# Shaping a minibinder against the toxin YoeB

A tyrosine ends the chain of the bacterial toxin YoeB, placing an aromatic ring and the terminal carboxylate on the same residue. YoeB is the target here, and the binder is a helical miniprotein of 94 residues. Every structure and every change in binding described below is predicted, not measured.

The target sequence is: MKLIFSEQSWSDYLYWQQIDKKIIKRINELIKDIKRTPFSGIGKPEPLKHNLAGFWSRRITDEHRLIYRITDSAIEIASCRYHY

The starting binder is: EDFDDLLDLAEKEGLSEALAIRLFARMRERVGRDGGARAAFVLREILISTAARNPERVRRAAEAVLRSPEFTERDRRRIRRFMRRVLREARRLR

The predicted pose of the binder on its target:
Amino acid sequence: MKLIFSEQSWSDYLYWQQIDKKIIKRINELIKDIKRTPFSGIGKPEPLKHNLAGFWSRRITDEHRLIYRITDSAIEIASCRYHY
Amino acid sequence: EDFDDLLDLAEKEGLSEALAIRLFARMRERVGRDGGARAAFVLREILISTAARNPERVRRAAEAVLRSPEFTERDRRRIRRFMRRVLREARRLR
Repeated sequence: MKLIFSEQSWSDYLYWQQIDKKIIKRINELIKDIKRTPFSGIGKPEPLKHNLAGFWSRRITDEHRLIYRITDSAIEIASCRYHY
Repeated sequence: EDFDDLLDLAEKEGLSEALAIRLFARMRERVGRDGGARAAFVLREILISTAARNPERVRRAAEAVLRSPEFTERDRRRIRRFMRRVLREARRLR
């Protein structure tokens, strides 16, 4: 199963690599758990609604979320940093 | 009225100026709170989708939000930054 980052989520990932190694370790832990069990497990997985049906959220911290979608062939990471 | 209900309304009926003001007021309430990142992501994606189809509607909505007296200057800076990113991304999709 492939792991695909959007332009936004790759920028988020690089940001965390520079700023906070604990956050990057948590993101990696979440991705590993998504590979094992896509819709359950650590980080309180929750489905998104509206025009984002099919996307899921897992907690990185109180503030930040890992937003992802599962396709037949890939885990697609849409975001891993709060941007508001 | 719940943030998710307002997002549903925007998706079904389109983004009015009044609805935009309410959405950003509710987004303000979520800054730094649990679920705020999810809400921000969903709002962003709906606005990008709207702007890809009708950028002028989104521009008018943004102007109405920035004119609303209920937002502080700090709120306006945050909203302005957010909307600039939305409109930039929407242009790439057109």

Each step mutates the running best. At first that is the starting binder, which has no reliable placement on YoeB.

## V31A

Does V31A impair predicted binding to YoeB? Yes, it does. The mutation trims a side chain in binder helix 2, but neither version docks convincingly, so contacts cannot explain the loss.

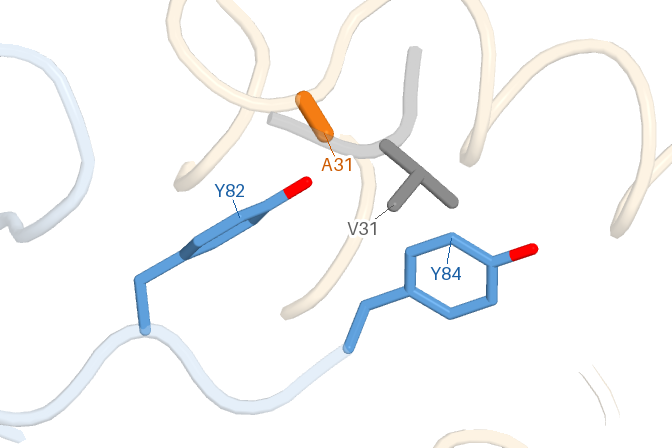
V31A near target Tyr82 and Tyr84, with the old side chain gray, the new one orange and target residues blue. In every panel, a dashed line is a polar contact in that particular model; only those that persist from model to model count as bonds in the text.

## F82D

Would swapping the running best for the F82D variant improve our hit? No, it is a predicted setback. A charge replaces an aromatic ring in binder helix 5, which may cost hydrophobic packing, though the placement of both designs is uncertain.

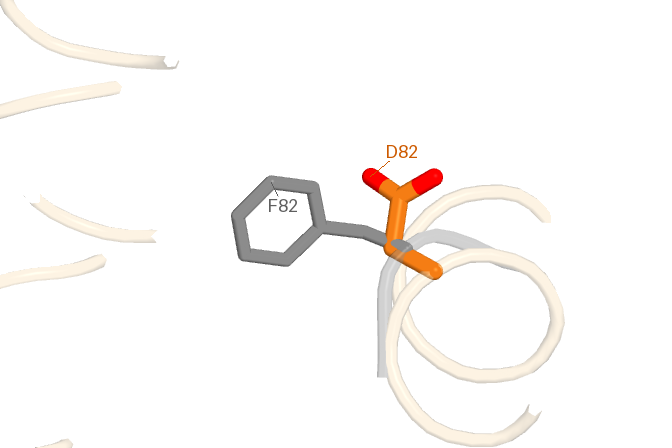
F82D, with the old binder laid onto the new pose and no target residue near enough to draw.

## M27R, A37F and R38I

Does the variant with M27R, A37F and R38I enhance binding? No, it reduces predicted binding. Binder helix 2 gains a charge, while helix 3 loses one and becomes more hydrophobic. No dependable interface emerges to show which matters.

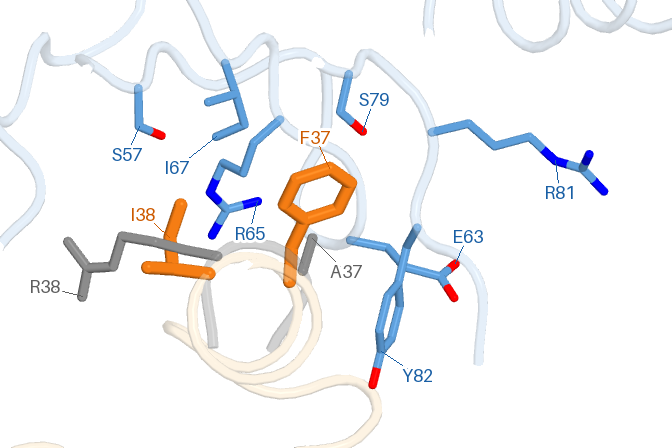
A37F and R38I near target Ser57, Arg65, Ile67 and Tyr82.

## E11Y, G32I, F41Y and I79M

True or false: E11Y, G32I, F41Y and I79M make a weaker binder? True, it is predicted to weaken. The mutations are spread over four binder helices, and without a settled pose the cause stays open.

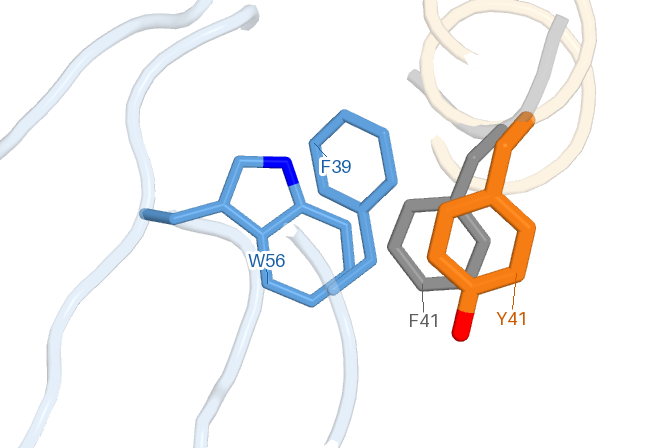
F41Y near target Phe39 and Trp56, with the old binder laid onto the new pose.

## F82M

Does F82M impair binding? No, predicted binding stays about the same. Methionine keeps binder position 82 hydrophobic, perhaps why it is tolerated better than aspartate. Docking remains uncertain, and the mutation is not kept.

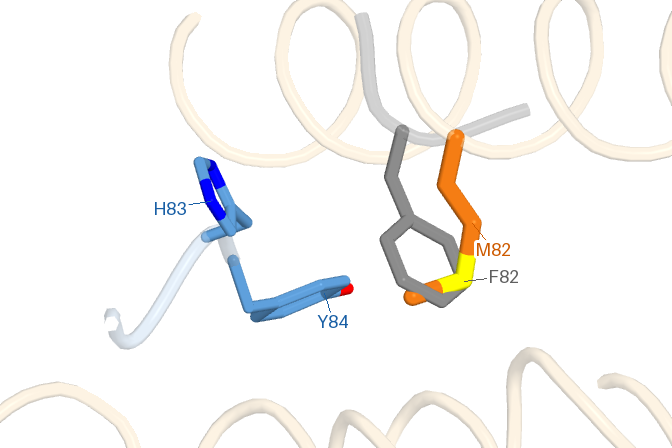
F82M near target His83 and Tyr84.

## S49Q, R78L and R85T

Would adopting S49Q, R78L and R85T improve our hit? No, the prediction is a setback. Binder helix 3 gains a longer polar side chain and helix 5 loses two arginines, with no trustworthy contacts to interpret. The starting binder remains the running best.

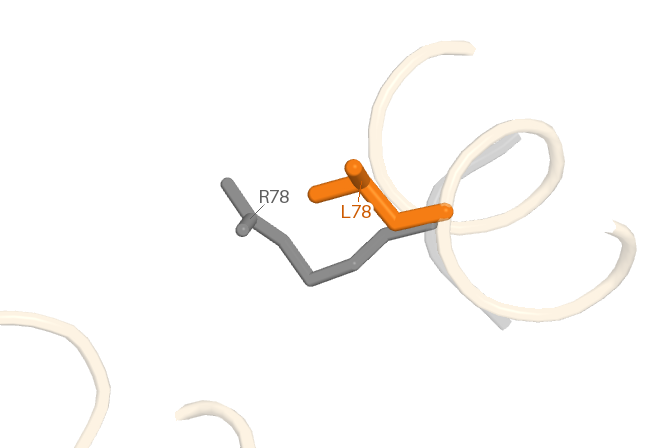
R78L, with the old binder laid onto the new pose and no target residue within drawing range.

## R38Q

Does the R38Q variant enhance binding? Yes, it enhances predicted binding and becomes the running best. The binder now takes a definite pose. Its Gln38, in helix 3, hydrogen-bonds to target Glu46 and Ser57 and rests against target Leu48, Ser57 and Arg65.

The old arginine was probably repelled by target Arg65, or was too long for this spot. Glutamine is shorter and neutral, and its amide can both donate and accept hydrogen bonds.

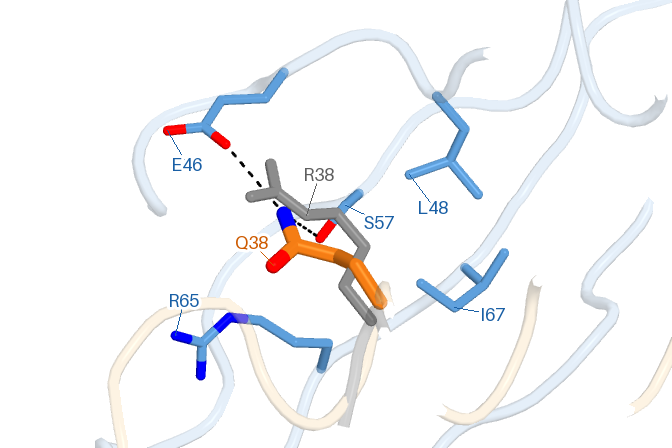
R38Q among target Glu46, Leu48, Ser57, Arg65 and Ile67.

## E11H, V31I and F41I

True or false: E11H, V31I and F41I weaken the binder? True, it is predicted to be far weaker, and its pose becomes uncertain. Beforehand, binder Glu11 hydrogen-bonds to the backbone of target Asn51, binder Val31 touches target Tyr84, and binder Phe41 lies across target Leu52, Ile67, Ala78 and Ser79. Isoleucine may cover that largely hydrophobic patch less well than a flat ring, although its effect is not isolated.

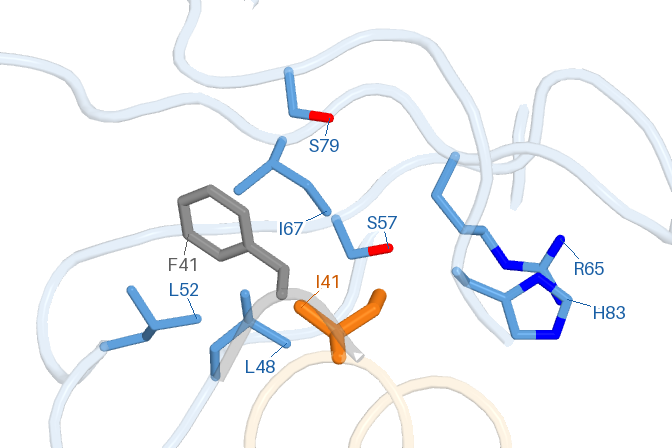
F41I near target Leu48, Leu52, Ile67 and Ser79.

## D4T, R44E and E45Q

Do D4T, R44E and E45Q impair binding? No, they improve predicted binding, and all three carry forward. Binder Glu44 hydrogen-bonds to target Gln8, which the arginine only grazed, and binder Gln45 keeps the contact with target Leu52.

There are costs. Binder Thr4 gives up a hydrogen bond to target His50, binder Ile46 leaves target Asn51, and binder Arg85 loses its bond to the backbone of target His83. The contacts alone do not clearly explain the gain.

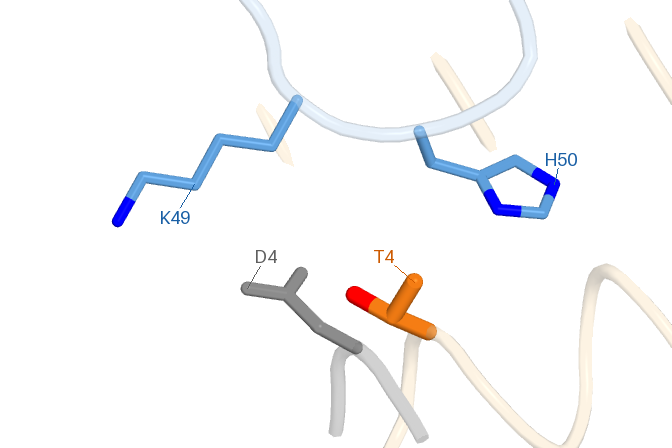
D4T beside target Lys49 and His50.

## D8S, F41Y and E89N

Would trading the running best for the variant with D8S, F41Y and E89N improve our hit? No, it is a large predicted setback, with no reliable docking. Serine may be too short to keep binder Asp8's hydrogen bond to target His50. Tyrosine adds a hydroxyl where binder Phe41 meets target Leu48, Leu52 and Ile67, possibly burying a polar group without a partner. Binder Glu89's contact with target Gln8 is also at stake.

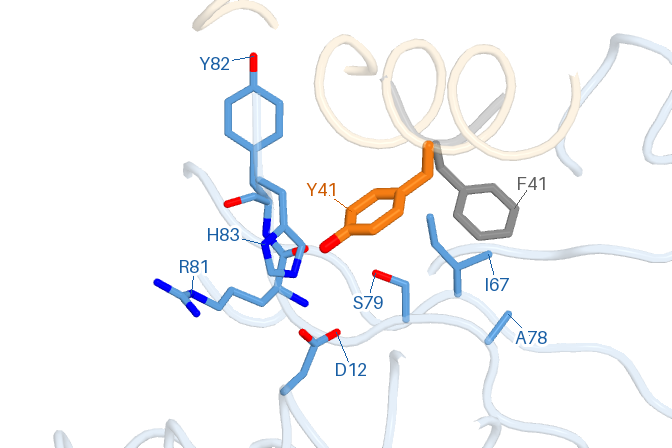
F41Y laid onto the earlier pose, near target Ile67, Ala78 and Ser79.

## D34N, E44F and E89M

Do D34N, E44F and E89M enhance binding? No, they sharply reduce predicted binding and leave the pose unresolved. Asp34, in a binder loop, forms salt bridges with target Arg59 and Arg65, which neutral asparagine cannot reproduce. That is a plausible cause, but binder Glu44 and Glu89, both touching target Gln8, change too.

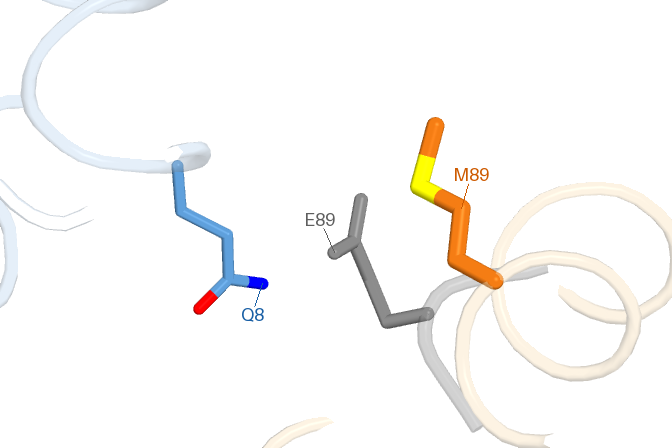
E89M laid onto the earlier pose, beside target Gln8.

## T4D, M27F and V31A

True or false: T4D, M27F and V31A make a weaker binder? False, it is predicted to be stronger and becomes the running best. The restored binder Asp4 forms a salt bridge with target Lys49 and a hydrogen bond to target His50. Binder Phe27 and Ala31 both keep their positions' contact with target Tyr84, and the Ala31 backbone now bonds to target Tyr82.

Elsewhere, binder Gln38 gains a hydrogen bond to target Arg65, and binder Arg78 bonds to the backbone of target Tyr84. Binder Phe24 and Ala40 leave that tyrosine, and binder Asp8 packs less against target His50. Alanine may allow a closer approach, but V31A alone hurt the starting binder, so any benefit seems to depend on context.

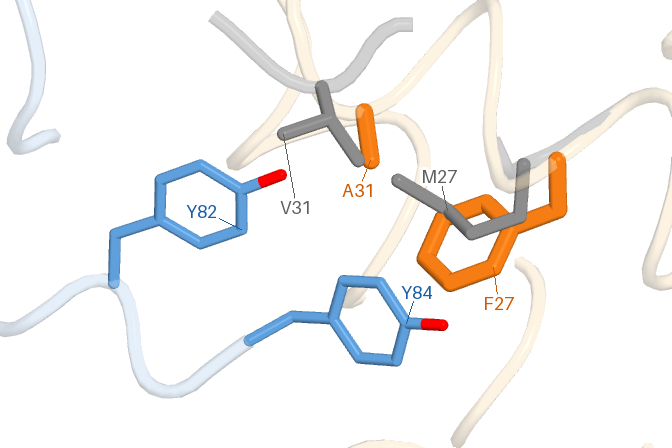
V31A and M27F beside target Tyr82 and Tyr84.

## D4L, A37V and V42L

Do D4L, A37V and V42L impair binding? Yes, predicted binding is badly impaired, and no clear pose survives. Leucine cannot make binder Asp4's polar contacts. Binder Ala37 sits against target Arg65 and Tyr82, and binder Val42 against target His50 and Leu52, so larger side chains may crowd both spots.

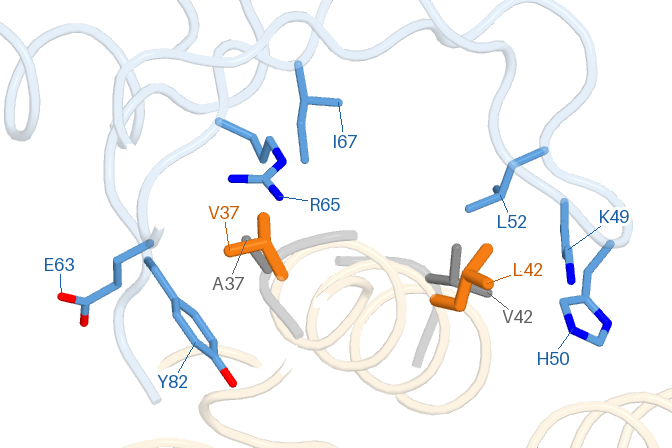
A37V and V42L laid onto the earlier pose, near target His50, Leu52, Arg65 and Tyr82.

## T50I, A52R, I79M and R85N

Would taking on T50I, A52R, I79M and R85N improve our hit? Yes, it is a predicted improvement, and all four are kept. Binder positions 50 and 52 make no lasting target contact, and position 79 only brushes target Tyr84 before and after. Binder position 85 loses its contact with target His83, and binder Phe41 leaves target Leu52. These contacts do not explain the gain.

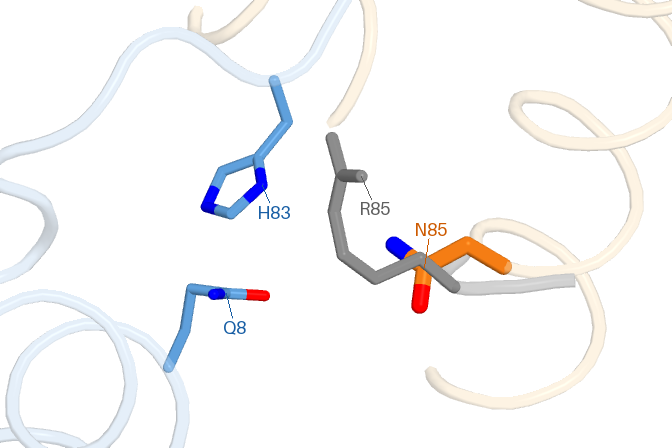
R85N near target Gln8 and His83.

## D34R, A37F, Q38I and R57L

Does the variant with D34R, A37F, Q38I and R57L enhance binding? No, it greatly reduces predicted binding. Binder Arg34 pairs with target Asp62, but forfeits the salt bridges to target Arg59 and Arg65 and brings positive charge close to target Lys44 and Arg59. Binder Ile38 still touches target Leu48 and Arg65 but lacks glutamine's hydrogen bonds, and binder Asp4 loses its salt bridge.

Binder Phe37 adds contacts with target Ile67 and Arg81, binder Glu11 gains some with target His50 and Asn51, and binder position 57 stays out of contact. The gains apparently cannot offset the poorer polar match.

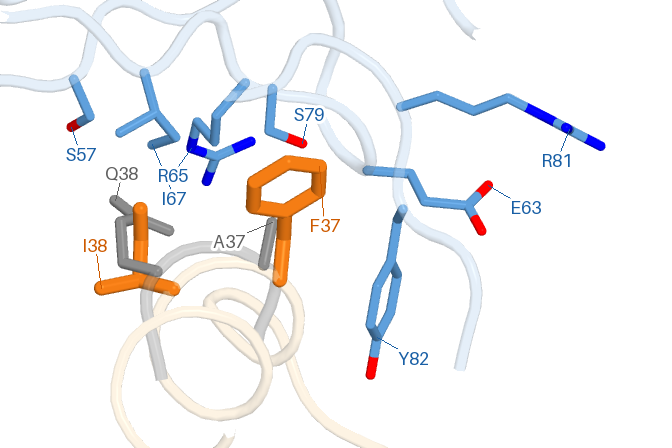
A37F and Q38I near target Ser57, Arg65, Ile67, Arg81 and Tyr82.

## D4K, Q38H, R78G and M79Y

True or false: D4K, Q38H, R78G and M79Y weaken the binder? True, it is predicted to be much weaker, with no secure placement. Binder Lys4 would face the like charge of target Lys49, and histidine may not match binder Gln38's bonding geometry. Near target Tyr84, glycine removes the binder's Arg78 side chain, and binder Tyr79 adds bulk. Any of these could contribute.

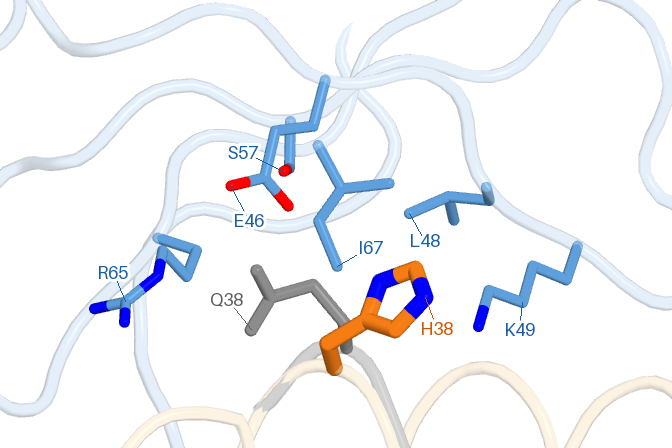
Q38H laid onto the earlier pose, near target Glu46, Leu48, Ser57 and Arg65.

## D8E, F27W, G36S and R78L

Do D8E, F27W, G36S and R78L impair binding? Yes, predicted binding falls steeply, and the docking becomes doubtful. Binder positions 8, 27 and 36 grow beside target His50, Tyr84 and Tyr82 respectively, where room may be limited. Leucine's side chain also cannot replace binder Arg78's hydrogen bond to the backbone of target Tyr84.

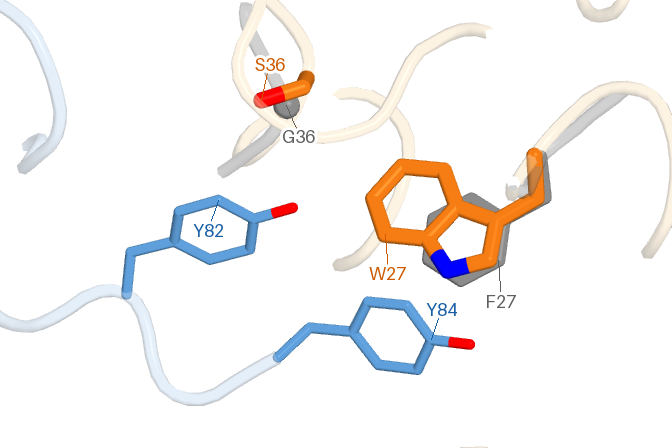
F27W and G36S laid onto the earlier pose, beside target Tyr82 and Tyr84.

## D4A, A37F, T72G and F82L

Would switching to D4A, A37F, T72G and F82L improve our hit? No, it is a major predicted setback, without a convincing pose. The binder loses the Asp4 carboxylate that engages target Lys49 and His50, and the Phe82 ring that meets target Tyr84. Binder Phe37 adds bulk near target Arg65, while binder Gly72 may loosen a loop outside the interface. Their effects cannot be separated.

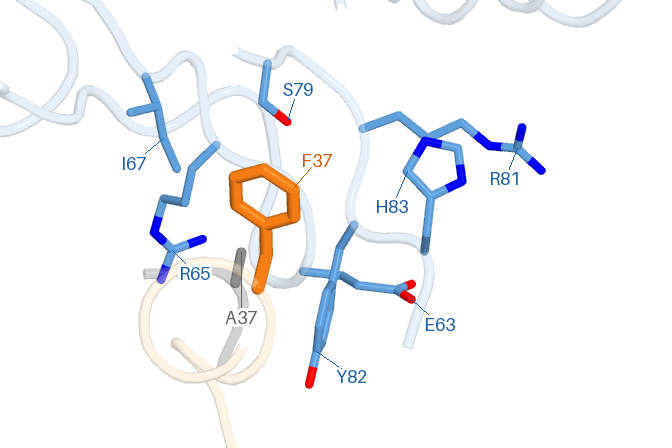
A37F laid onto the earlier pose, near target Glu63, Arg65, Ile67 and Tyr82.

## E11D, D34R, Q38V and M79P

Do E11D, D34R, Q38V and M79P enhance binding? No, they reduce predicted binding and are not kept. Binder Arg34 again reaches target Asp62 at the price of sitting near target Arg59, and binder Val38 packs without hydrogen bonds. Binder Asp11 touches target Asn51 and binder Phe41 regains target Leu52, while proline may strain binder helix 5. The result again points to binder positions 34 and 38, without isolating either.

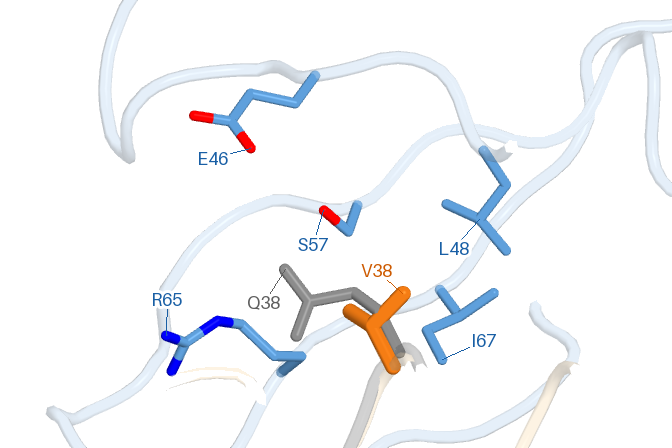
Q38V among target Glu46, Leu48, Ser57, Arg65 and Ile67.

## Which design comes out best?

It is the one made by the step with T50I, A52R, I79M and R85N, which also carries M27F, V31A, R38Q, R44E and E45Q. It is predicted to bind far better than the start, with a confidently modelled interface.

Its sequence is: EDFDDLLDLAEKEGLSEALAIRLFARFRERAGRDGGAQAAFVLEQILISIARRNPERVRRAAEAVLRSPEFTERDRRRMRRFMRNVLREARRLR

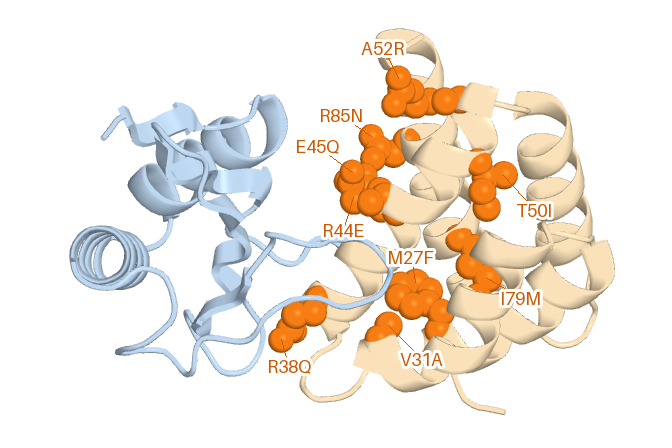
The final complex, with YoeB pale blue, the binder pale orange and side chains that differ from the start as orange spheres.

## What does YoeB want from a binder?

The predictions favor a neutral hydrogen-bonding side chain at binder position 38, facing target Ser57 and Arg65. Glutamine there is the only gain traced to a single mutation. The other preferences are inferred from contacts and grouped mutations.

They favor acids at binder position 34, for target Arg59 and Arg65, and at binder positions 4 and 8, for the target loop holding Lys49 and His50. Binder Phe41 supplies a nonpolar ring for target Leu48, Phe55, Ile67 and Ala78, while binder Leu7, Val42, Gln45 and Ile46 pack along target His50 and Leu52. The target's terminal Tyr84 is held by binder Phe27, Phe82 and Arg78, and the binder's small Ala31 and Ala37 fit beside target Tyr82.

The predictions disfavor variants with positive charge at binder positions 4, 34 or 38, a hydrophobic replacement for Gln38, more bulk at position 37, isoleucine or tyrosine at position 41, or the loss of Arg78.